# Mutating an antibody Fv against a YlxR domain-containing protein

The target is a YlxR domain-containing protein from Actinomycetes: MTSSGSGTAPTPERTCVGCRTRASKGELLRLVLDGDMVRPDPRGNRPGRGAYIHFDLRCLQAAERRRAWSRAFRESRRVDASPVADHLAALGRV

The starting Fv, numbered sequentially along each chain (H: heavy, L: light, target residues unprefixed): VH: QVQLVQSGAEVKKPGSSVKVSCKASGYTFDDYDMHWVRQAPGQGLEWMGEIIASIDLIDYNQRFKGRVTITADESTSTAYMELSSLRSEDTAVYYCARSGYILGIAFEIWGQGTLVTVSS VL: DIVMTQTPLSLSVTPGQPASISCRSSQSLYEDDIDNAVHWYLQKPGQSPQLLIYETSNRASGVPDRFSGSGSGTDFTLKISRVEAEDVGVYYCMQDLVTPLTFGQGTKLEIK

Predicted complex (target, then binder):
């Protein structure tokens, strides 16, 4: 094993809100709050607070159990993360 | 009432293994995460790992990976931590602690602790 | 790993006087507008730790209002406005932003 392909600047890292481990930003899906919905932001260009999660349904489930949405978005009301589940499922078919 | 009751103190020889149990009562076991934290004599607190039993998500502190195994039995509401290849430096009180979804990953309920002594 | 550094490591306080404990992280705990990643515990002599403050500034159930927490980024503080004899023990901060979850070294509080 080698890291011979690395560039001169490190890839930015973020923490997965589900499992709480760090990964490169490109390995994670950015999420934003849009009204009552938590939506994927795969291009990383939507305004507002961002949260990051692995492309792994178990991380989404952990985030739900850990109340990651209320914490990440400072939101006390119930939010719907079904768009994130749908996005992950669609990627599994690609 | 919410309670975490751990198995009793153990004395072990170097190279052996120990398995500590943590029985939960007073709440729905599958709704919360369980963590293991240890404290060597006169020392601070060290997080060992966690389990979310309902989704089989387990995460270990890397410094224990390969030696620690965390499991749960949902039918008995009991979590377990097994530490193998014991060394004298593993002498510590081992705590289980529950984190809930209301308070982030704050350890709101702690077991009473289990002293594991590793000596020749 | 994020290192949490507490100061002071030991504190001797006259009853009725204030106390302040600092906790500093080796990396910013503020990430994408998340700033609530620090919790505080008290371990009284001979006991398991107990939660005092969660998410930087919220008191846990049953914790007197003389305890308060504040901070952001790398600097977090626990304050006791008037120390009482029952406050004796070791205080720990903990970060929950990134695994492994890590604690400060502890601050021992004694009555003078």
């Amino acid at each position: 094993m080698t890291s011979s392909g690395s560039g001169t600047a490190p890839t930015p890292e973020r923490t997965c809100v589900g499992c709480r481990t760090r990964a490169s930003k490109g390995e994670l899906l950015r999420l934003v709050l849009d009204g009552d919905m938590v939506r994927p932001d795969p291009r990383g260009n939507r305004p507002g607070r961002g949260a990051y999660i692995h492309f792994d349904l178990r991380c989404l489930q952990a985030a739900e159990r850990r109340r990651a949405w209320s914490r990440a978005f400072r939101e006390s009301r119930r939010v719907d993360a079904s768009p994130v589940a749908d996005h992950l499922a669609a990627l599994g078919r690609v | 009432q919410v309670q975490l009751v751990q198995s009793g103190a153990e004395v072990k020889k170097p190279g052996s293994s120990v398995k500590v149990s943590c029985k939960a009562s007073g709440y729905t076991f599958d709704d919360y995460d369980m963590h293991w934290v240890r404290q060597a004599p006169g020392q601070g607190l060290e997080w060992m790992g966690e389990i979310i039993a309902s989704i089989d998500l387990i995460d270990y502190n890397q410094r224990f990976k390969g030696r620690v195994t965390i499991t749960a039995d949902e039918s008995t509401s009991t979590a377990y931590m097994e530490l193998s290849s014991l060394r004298s430096e593993d002498t510590a009180v081992y705590y289980c602690a529950r984190s809930g979804y209301i308070l982030g990953i704050a350890f709101e309920i702690w077991g009473q602790g289990t002293l594991v002594t590793v000596s020749s | 790993d994020i290192v949490m550094t507490q100061t002071p490591l030991s504190l001797s306080v006259t009853p009725g006087q204030p106390a302040s404990i600092s906790c500093r992280s080796s990396q910013s705990l503020y990430e994408d507008d998340i700033d609530n990643a620090v919790h505080w515990y008290l371990q009284k002599p001979g006991q398991s730790p107990q939660l005092l403050i969660y998410e930087t500034s919220n008191r846990a159930s049953g914790v007197p209002d003389r305890f308060s927490g504040s901070g952001s980024g790398t600097d977090f503080t626990l304050k006791i406005s008037r120390v009482e004899a029952e406050d004796v023990g070791v205080y720990y901060c903990m970060q929950d932003l990134v695994t492994p979850l890590t604690f400060g070294q502890g601050t021992k509080l004694e009555i003078k």

All structures and binding outcomes here are computed predictions, not measurements.

## Variant 1: H:I55L, L:T99R

H:I55L with L:T99R is predicted to be deleterious. The first shifts a branch point in CDR-H2, and the second puts a long cation in CDR-L3. Neither this variant nor the starting Fv, which remains the incumbent, docks reliably, so contacts cannot explain the difference.

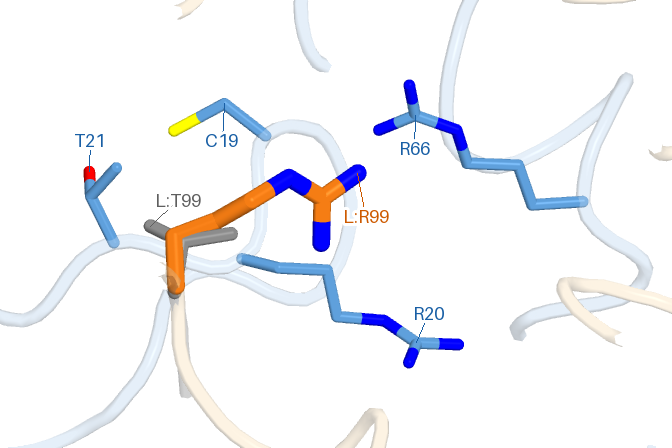
L:T99R near C19, R20, T21 and R66, with the old side chain gray, the new one orange and target residues blue. These views use one predicted model apiece and draw its polar contacts as dashes; some don't hold up in repeat predictions, and the text doesn't count them.

## Variant 2: H:I52V, H:I105Q

Predicted affinity decreases with H:I52V and H:I105Q. Both reduce hydrophobic surface, trimming CDR-H2 by a carbon and placing an amide in CDR-H3. With the binding mode unresolved, that loss is only a possible cause.

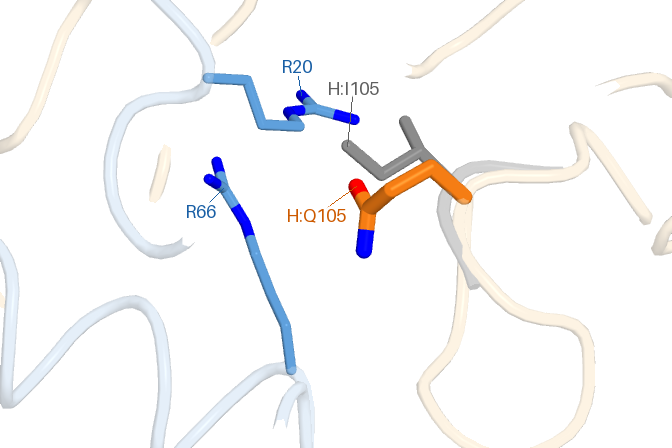
H:I105Q beside target R20 and R66.

## Variant 3: H:D30E, H:I52W, L:V98Y, L:T99L

Combining H:D30E, H:I52W, L:V98Y and L:T99L is expected to hurt. Every side chain grows and two become aromatic, yet the added bulk gives the Fv no definite seat on the target.

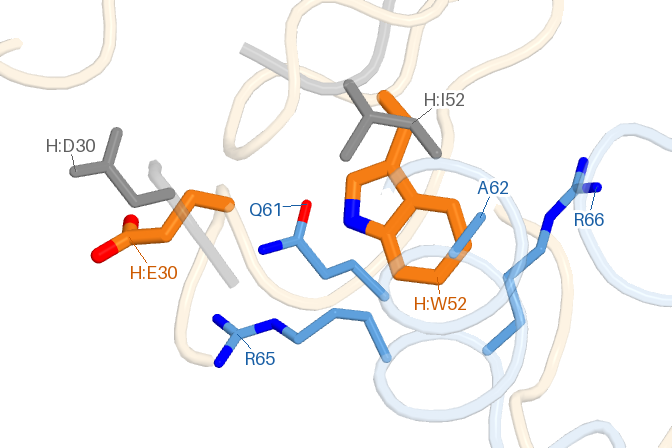
H:I52W and H:D30E with target Q61, A62, R65 and R66.

## Variant 4: H:D31S, H:D33S, H:I102F, L:D96I

The set H:D31S, H:D33S, H:I102F and L:D96I is predicted to be deleterious. It adds a ring to CDR-H3 and removes three carboxylates. Losing negative charge plausibly works against binding such an arginine-rich protein, though there are no dependable contacts to check.

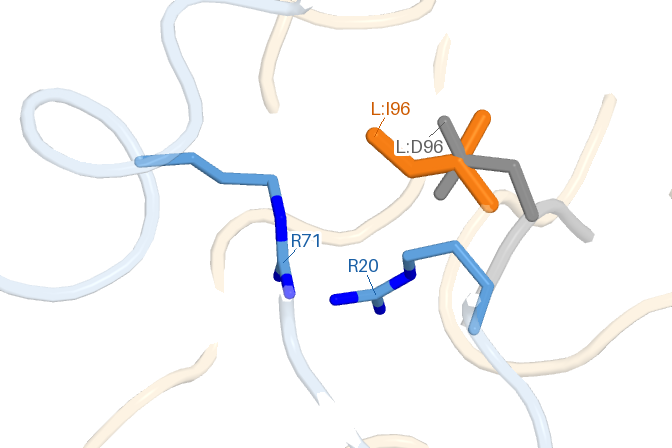
L:D96I near target R20 and R71.

## Variant 5: H:D33E, H:I52Q, L:N36W, L:V98W

With H:D33E, H:I52Q, L:N36W and L:V98W, predicted affinity decreases. The heavy chain gets a longer acid and an amide, and the light chain two large indoles. Placement stays uncertain, and no single mutation can be blamed.

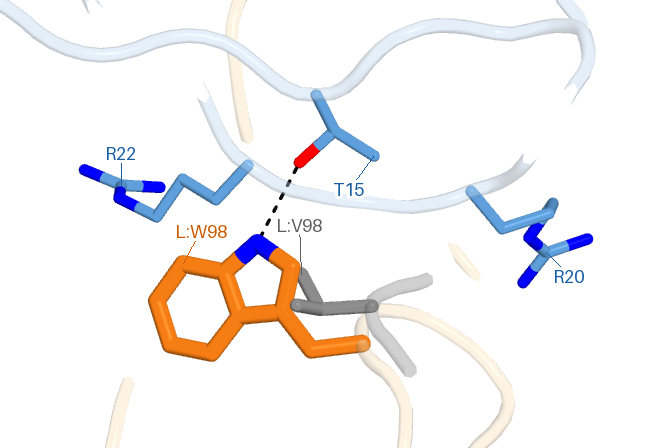
L:V98W with target T15, R20 and R22.

## Variant 6: H:I55F, H:I105Y

H:I55F plus H:I105Y is predicted to be roughly neutral. Exchanging these isoleucines for aromatics in CDR-H2 and CDR-H3 leaves the orientation undetermined, and the starting Fv stays the incumbent.

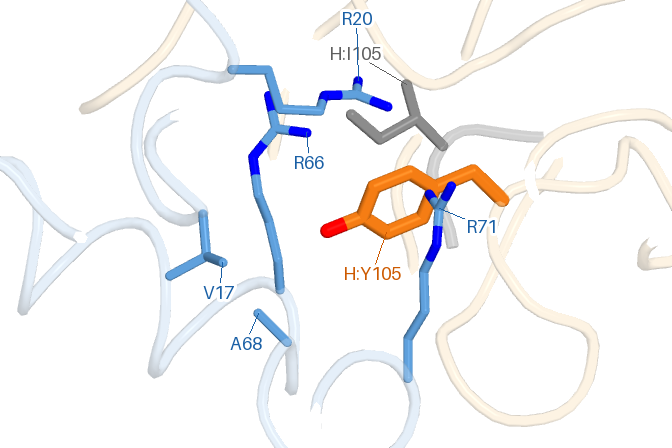
H:I105Y among target V17, R20, R66, A68 and R71.

## Variant 7: H:D31R, H:D33A, H:L57I, L:N36D

Together, H:D31R, H:D33A, H:L57I and L:N36D are expected to hurt. CDR-H1 loses two acids and gains an arginine, which the new CDR-L1 aspartate only partly offsets. Poorer charge complementarity is a reasonable guess, without a trustworthy complex to support it.

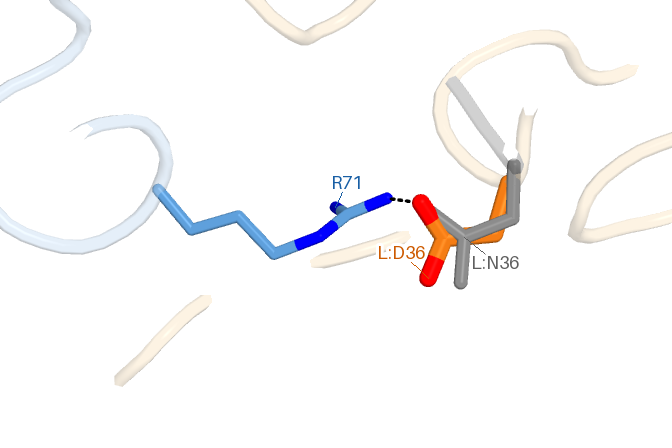
L:N36D near target R71, with the old binder superposed on the new pose.

## Variant 8: H:E50W, H:G104I, H:I105A, L:L97H

H:E50W, H:G104I, H:I105A and L:L97H decrease predicted affinity. CDR-H2 trades an acid for an indole, CDR-H3 loses a flexible glycine as its bulk shifts, and CDR-L3 becomes more polar. The docking is too ambiguous to say which matters.

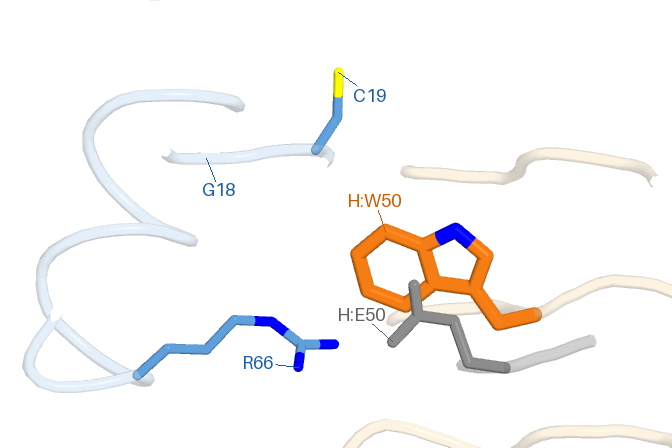
H:E50W beside target G18, C19 and R66.

## Variant 9: H:I52L, L:D35N, L:V98D

The combination of H:I52L, L:D35N and L:V98D is predicted to be deleterious. Alongside an isomer swap in CDR-H2, it effectively moves a negative charge from CDR-L1 to CDR-L3. No clear interface emerges, and the starting Fv is retained.

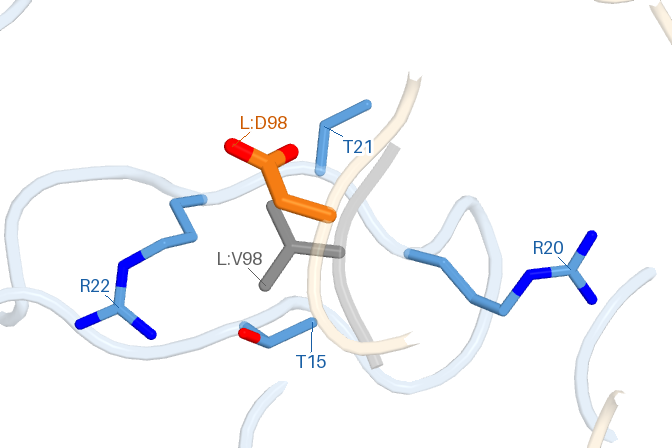
L:V98D with target T15, R20, T21 and R22.

## Variant 10: H:D31E, H:L103D

H:D31E with H:L103D is predicted to be beneficial. The Fv now settles into a defined orientation. In CDR-H3, H:D103 lies against R67 and forms a salt bridge with it, which leucine could not do. In CDR-H1, H:E31 hydrogen-bonds to R65 through its backbone.

The new charge pair is the tempting explanation, since a backbone bond does not require glutamate, but the mutations are not tested separately. Both carry forward in the new incumbent.

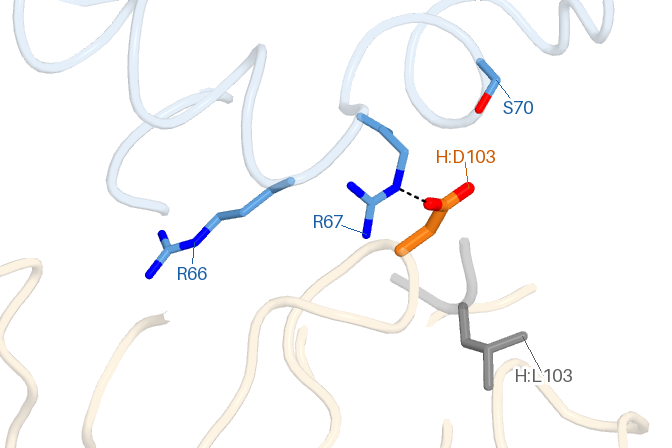
H:L103D near target R66, R67 and S70.

## Variant 11: H:L57N, H:I105Y, L:D35Y

Predicted affinity decreases sharply with H:L57N, H:I105Y and L:D35Y. In the incumbent, H:L57 grazes C19 and R58, H:I105 rests against R66, and L:D35 forms a salt bridge with R74. The variant loses its defined orientation altogether. Tyrosine cannot replace the charge pairing with R74, and a ring at H:105 may crowd R66, so either could contribute.

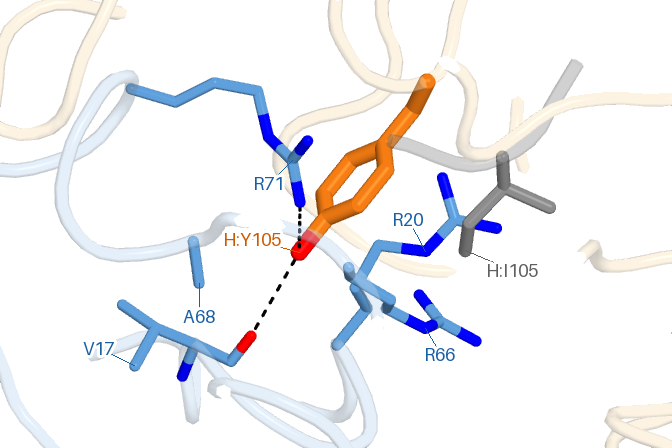
H:I105Y with target V17, R20, R66, A68 and R71.

## Variant 12: H:I52L, L:D35N

H:I52L and L:D35N are expected to hurt. Beforehand, H:I52 leans on R65 and L:D35 pairs with R74; afterwards, the Fv cannot be placed reliably. Both mutations look conservative, but leucine changes the shape presented to R65, and asparagine keeps aspartate's size without its charge. The interface seems sensitive to at least one of these differences.

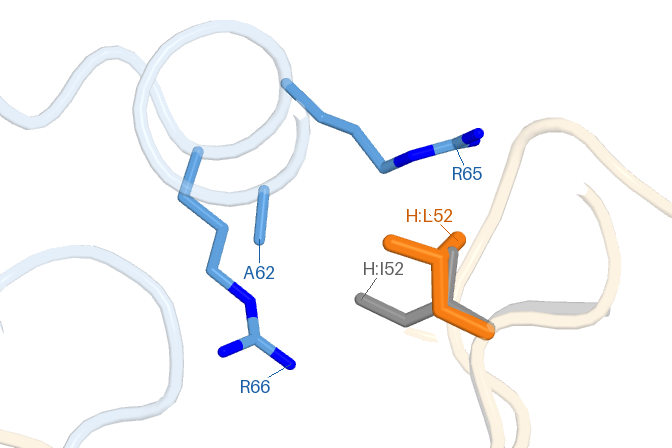
H:I52L near target A62, R65 and R66, with the variant superposed on the earlier design's pose.

## Variant 13: H:I55A, H:G104Q, H:I105D, L:I34D

The set H:I55A, H:G104Q, H:I105D and L:I34D is predicted to be strongly deleterious. It removes three packing isoleucines: H:I55 against R58, Q61 and A62, H:I105 against R66, and L:I34 against R71. It also adds a side chain at H:G104, whose main chain hydrogen-bonds to that of R66.

No convincing complex survives, even with new acids at positions that faced arginines. Arginine offers an aliphatic stem as well as a charge, and these positions may serve to cover it.

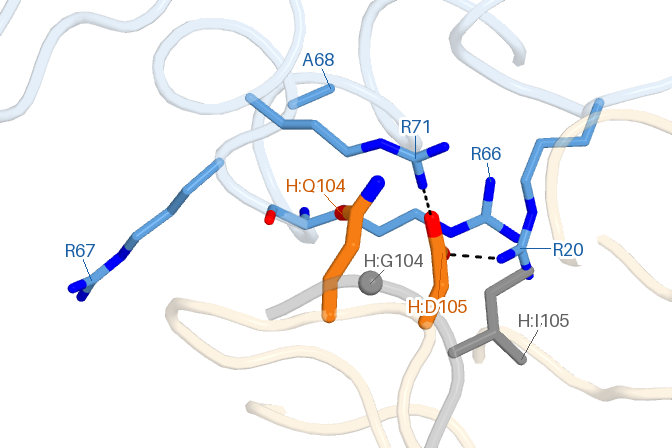
H:G104Q and H:I105D among target R20, R66, R67, A68 and R71.

## Variant 14: H:S54Q, L:N36Y

Predicted affinity increases with H:S54Q and L:N36Y. In CDR-H2, glutamine keeps serine's hydrogen bond to R65. In CDR-L1, where asparagine only brushed R71, tyrosine lies against R20. Elsewhere, L:D96 gains a salt bridge and a backbone hydrogen bond to R20, and L:I34 picks up A72, while L:D33 loses its packing against R49.

An aromatic face suits arginine's stem and flat guanidinium, so better engagement of R20 is a plausible reason, although H:Q54 may contribute. This variant becomes the incumbent.

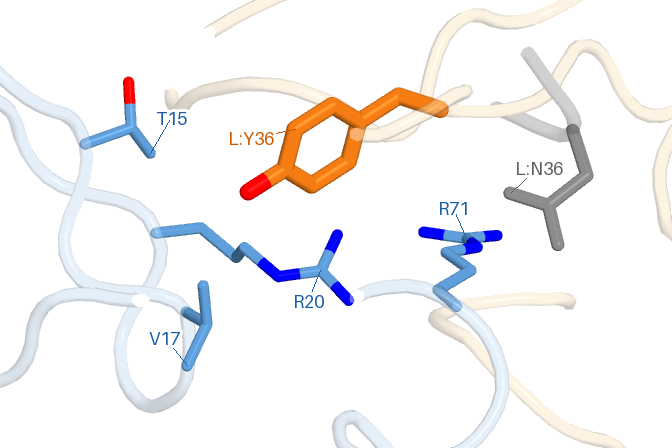
L:N36Y with target T15, V17, R20 and R71, the old binder overlaid on the new pose.

## Variant 15: H:D30G, H:I102V

Pairing H:D30G with H:I102V is expected to hurt. The backbone of H:D30 hydrogen-bonds to R65, whereas glycine keeps only a glancing contact. H:I102 skims R67, and valine likewise skims R66 and R67. Further off, H:G100 and H:Y101 lose their backbone bonds to R67, and H:I55 slips away from R58. The spread of losses suggests that the heavy-chain loops shift, perhaps because glycine loosens CDR-H1.

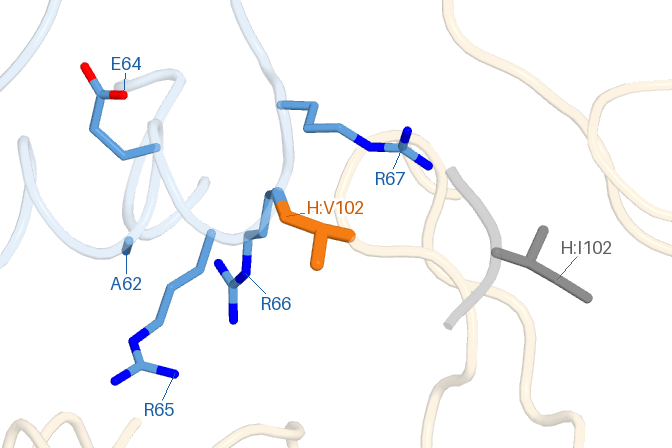
H:I102V near target R65, R66 and R67, the old binder overlaid on the new pose.

## Variant 16: H:I102E, H:A106Y, L:A37F, L:E55R

H:I102E, H:A106Y, L:A37F and L:E55R together are predicted to be beneficial. In CDR-L1, L:F37 presses against R71, which alanine hardly reached. In CDR-L2, L:E55R gives up a salt bridge to the same arginine. None of L:R55, H:E102 and H:Y106 touches the target consistently.

CDR-H3 also readjusts. H:Y101 gains packing and a hydrogen bond with R67, while H:D103 loses its R67 salt bridge and settles against R71. Backbone bonds from H:Y32 to R65 and H:G100 to R67 disappear. Closer packing around R67 and R71 may outweigh these losses, though no mutation is isolated. All four enter the incumbent.

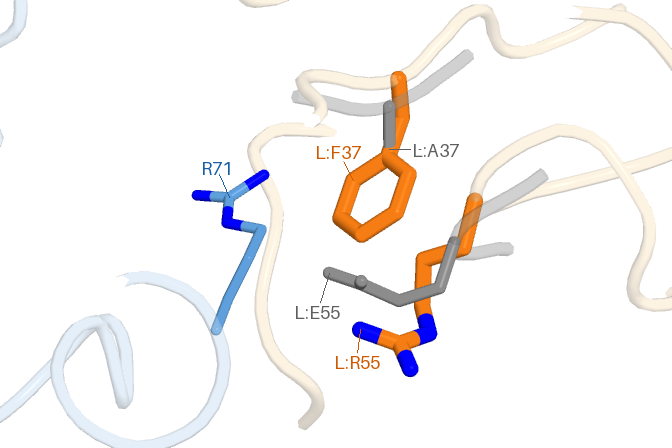
L:A37F and L:E55R with target R71.

## Variant 17: H:I105L, L:D33G, L:V98T

H:I105L, L:D33G and L:V98T are expected to help. Leucine preserves isoleucine's packing against R20 and R66. L:G33 gives up the packing that aspartate makes with R49 in the incumbent, but keeps the backbone bond there and adds one to R74, perhaps through glycine's conformational freedom. In CDR-L3, valine sat against T21 and R22; the similarly shaped threonine retains R22 and offers a hydroxyl to the backbone of R20.

Elsewhere, H:Y32 regains its bond to R65, H:I52 reaches R66 and L:E31 meets R14, while hydrogen bonds from L:Q27 to R22 and L:E31 to T15 are lost. The three mutations carry forward together, their individual shares unknown.

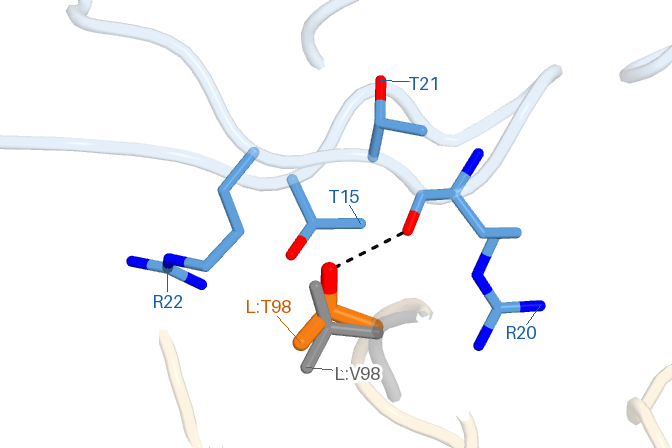
L:V98T beside target T15, R20, T21 and R22.

## Variant 18: H:I55F, L:Y36N

With H:I55F and L:Y36N, predicted affinity decreases greatly. H:I55 had fitted against the helix at Q61 and A62, and L:Y36 against R20 and R71; now the binding mode is uncertain. Asparagine removes the aromatic cover from both arginines, but an earlier incumbent docked with it, so a poor fit of phenylalanine against the helix may also matter. Neither mutation is kept.

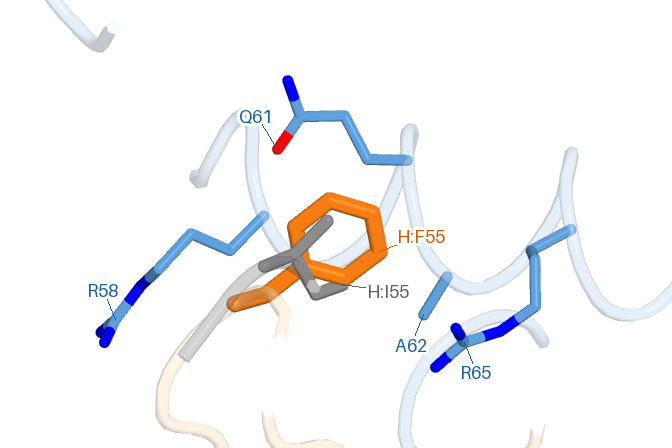
H:I55F near target R58, Q61, A62 and R65.

## The resulting Fv and what the target wants

Variant 17 is the best overall, with predicted binding far better than that of the starting Fv: VH: QVQLVQSGAEVKKPGSSVKVSCKASGYTFDEYDMHWVRQAPGQGLEWMGEIIAQIDLIDYNQRFKGRVTITADESTSTAYMELSSLRSEDTAVYYCARSGYEDGLYFEIWGQGTLVTVSS VL: DIVMTQTPLSLSVTPGQPASISCRSSQSLYEDGIDYFVHWYLQKPGQSPQLLIYRTSNRASGVPDRFSGSGSGTDFTLKISRVEAEDVGVYYCMQDLTTPLTFGQGTKLEIK

It carries H:D31E, H:S54Q, H:I102E, H:L103D, H:I105L, H:A106Y, L:D33G, L:N36Y, L:A37F, L:E55R and L:V98T.

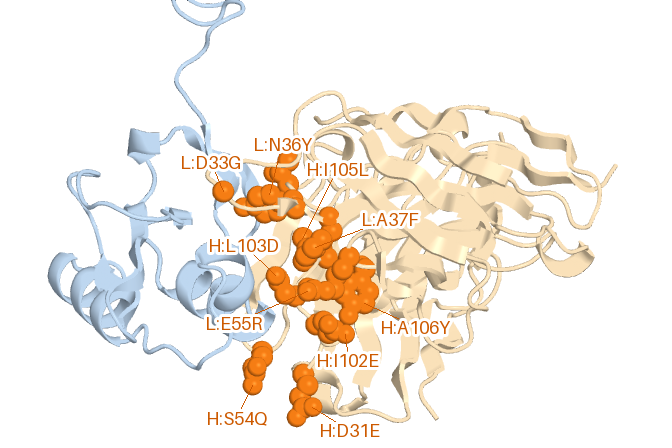
The final complex, with the target pale blue, the binder pale orange and side chains that differ from the start as orange spheres.

Arginines dominate this site, and the predictions favor meeting their charges with well-placed acids. H:D33 pairs with R65 and R66, H:E50 with R66, H:D103 with R71, L:D96 with R20 and R71, L:E31 with R22, and L:D32 with R14.

They also favor covering those arginines with nonpolar surface. That means aliphatic side chains at H:52, H:105 and L:34, and aromatics at L:36 and L:37 around R20 and R71. H:I55 and H:L57 extend the cover along the helix from R58 to A62.

Hydrogen bonds complete the modelled interface. The CDR-H1 backbone and H:Q54 hold R65, H:Y101 holds R67, and L:G33 reaches R49 and R74. A small hydroxyl side chain at L:98 and the backbone of L:T99 engage the main chain of R20.

Because every mutation arrives with others, the cautions are inferences. The predictions generally disfavor stripping acids from CDR-H1, replacing the aliphatic packing residues with charged or bulky ones, and removing the ring at L:36. They tolerate losing a salt bridge when packing improves around the same arginine, so charge and shape are best judged together.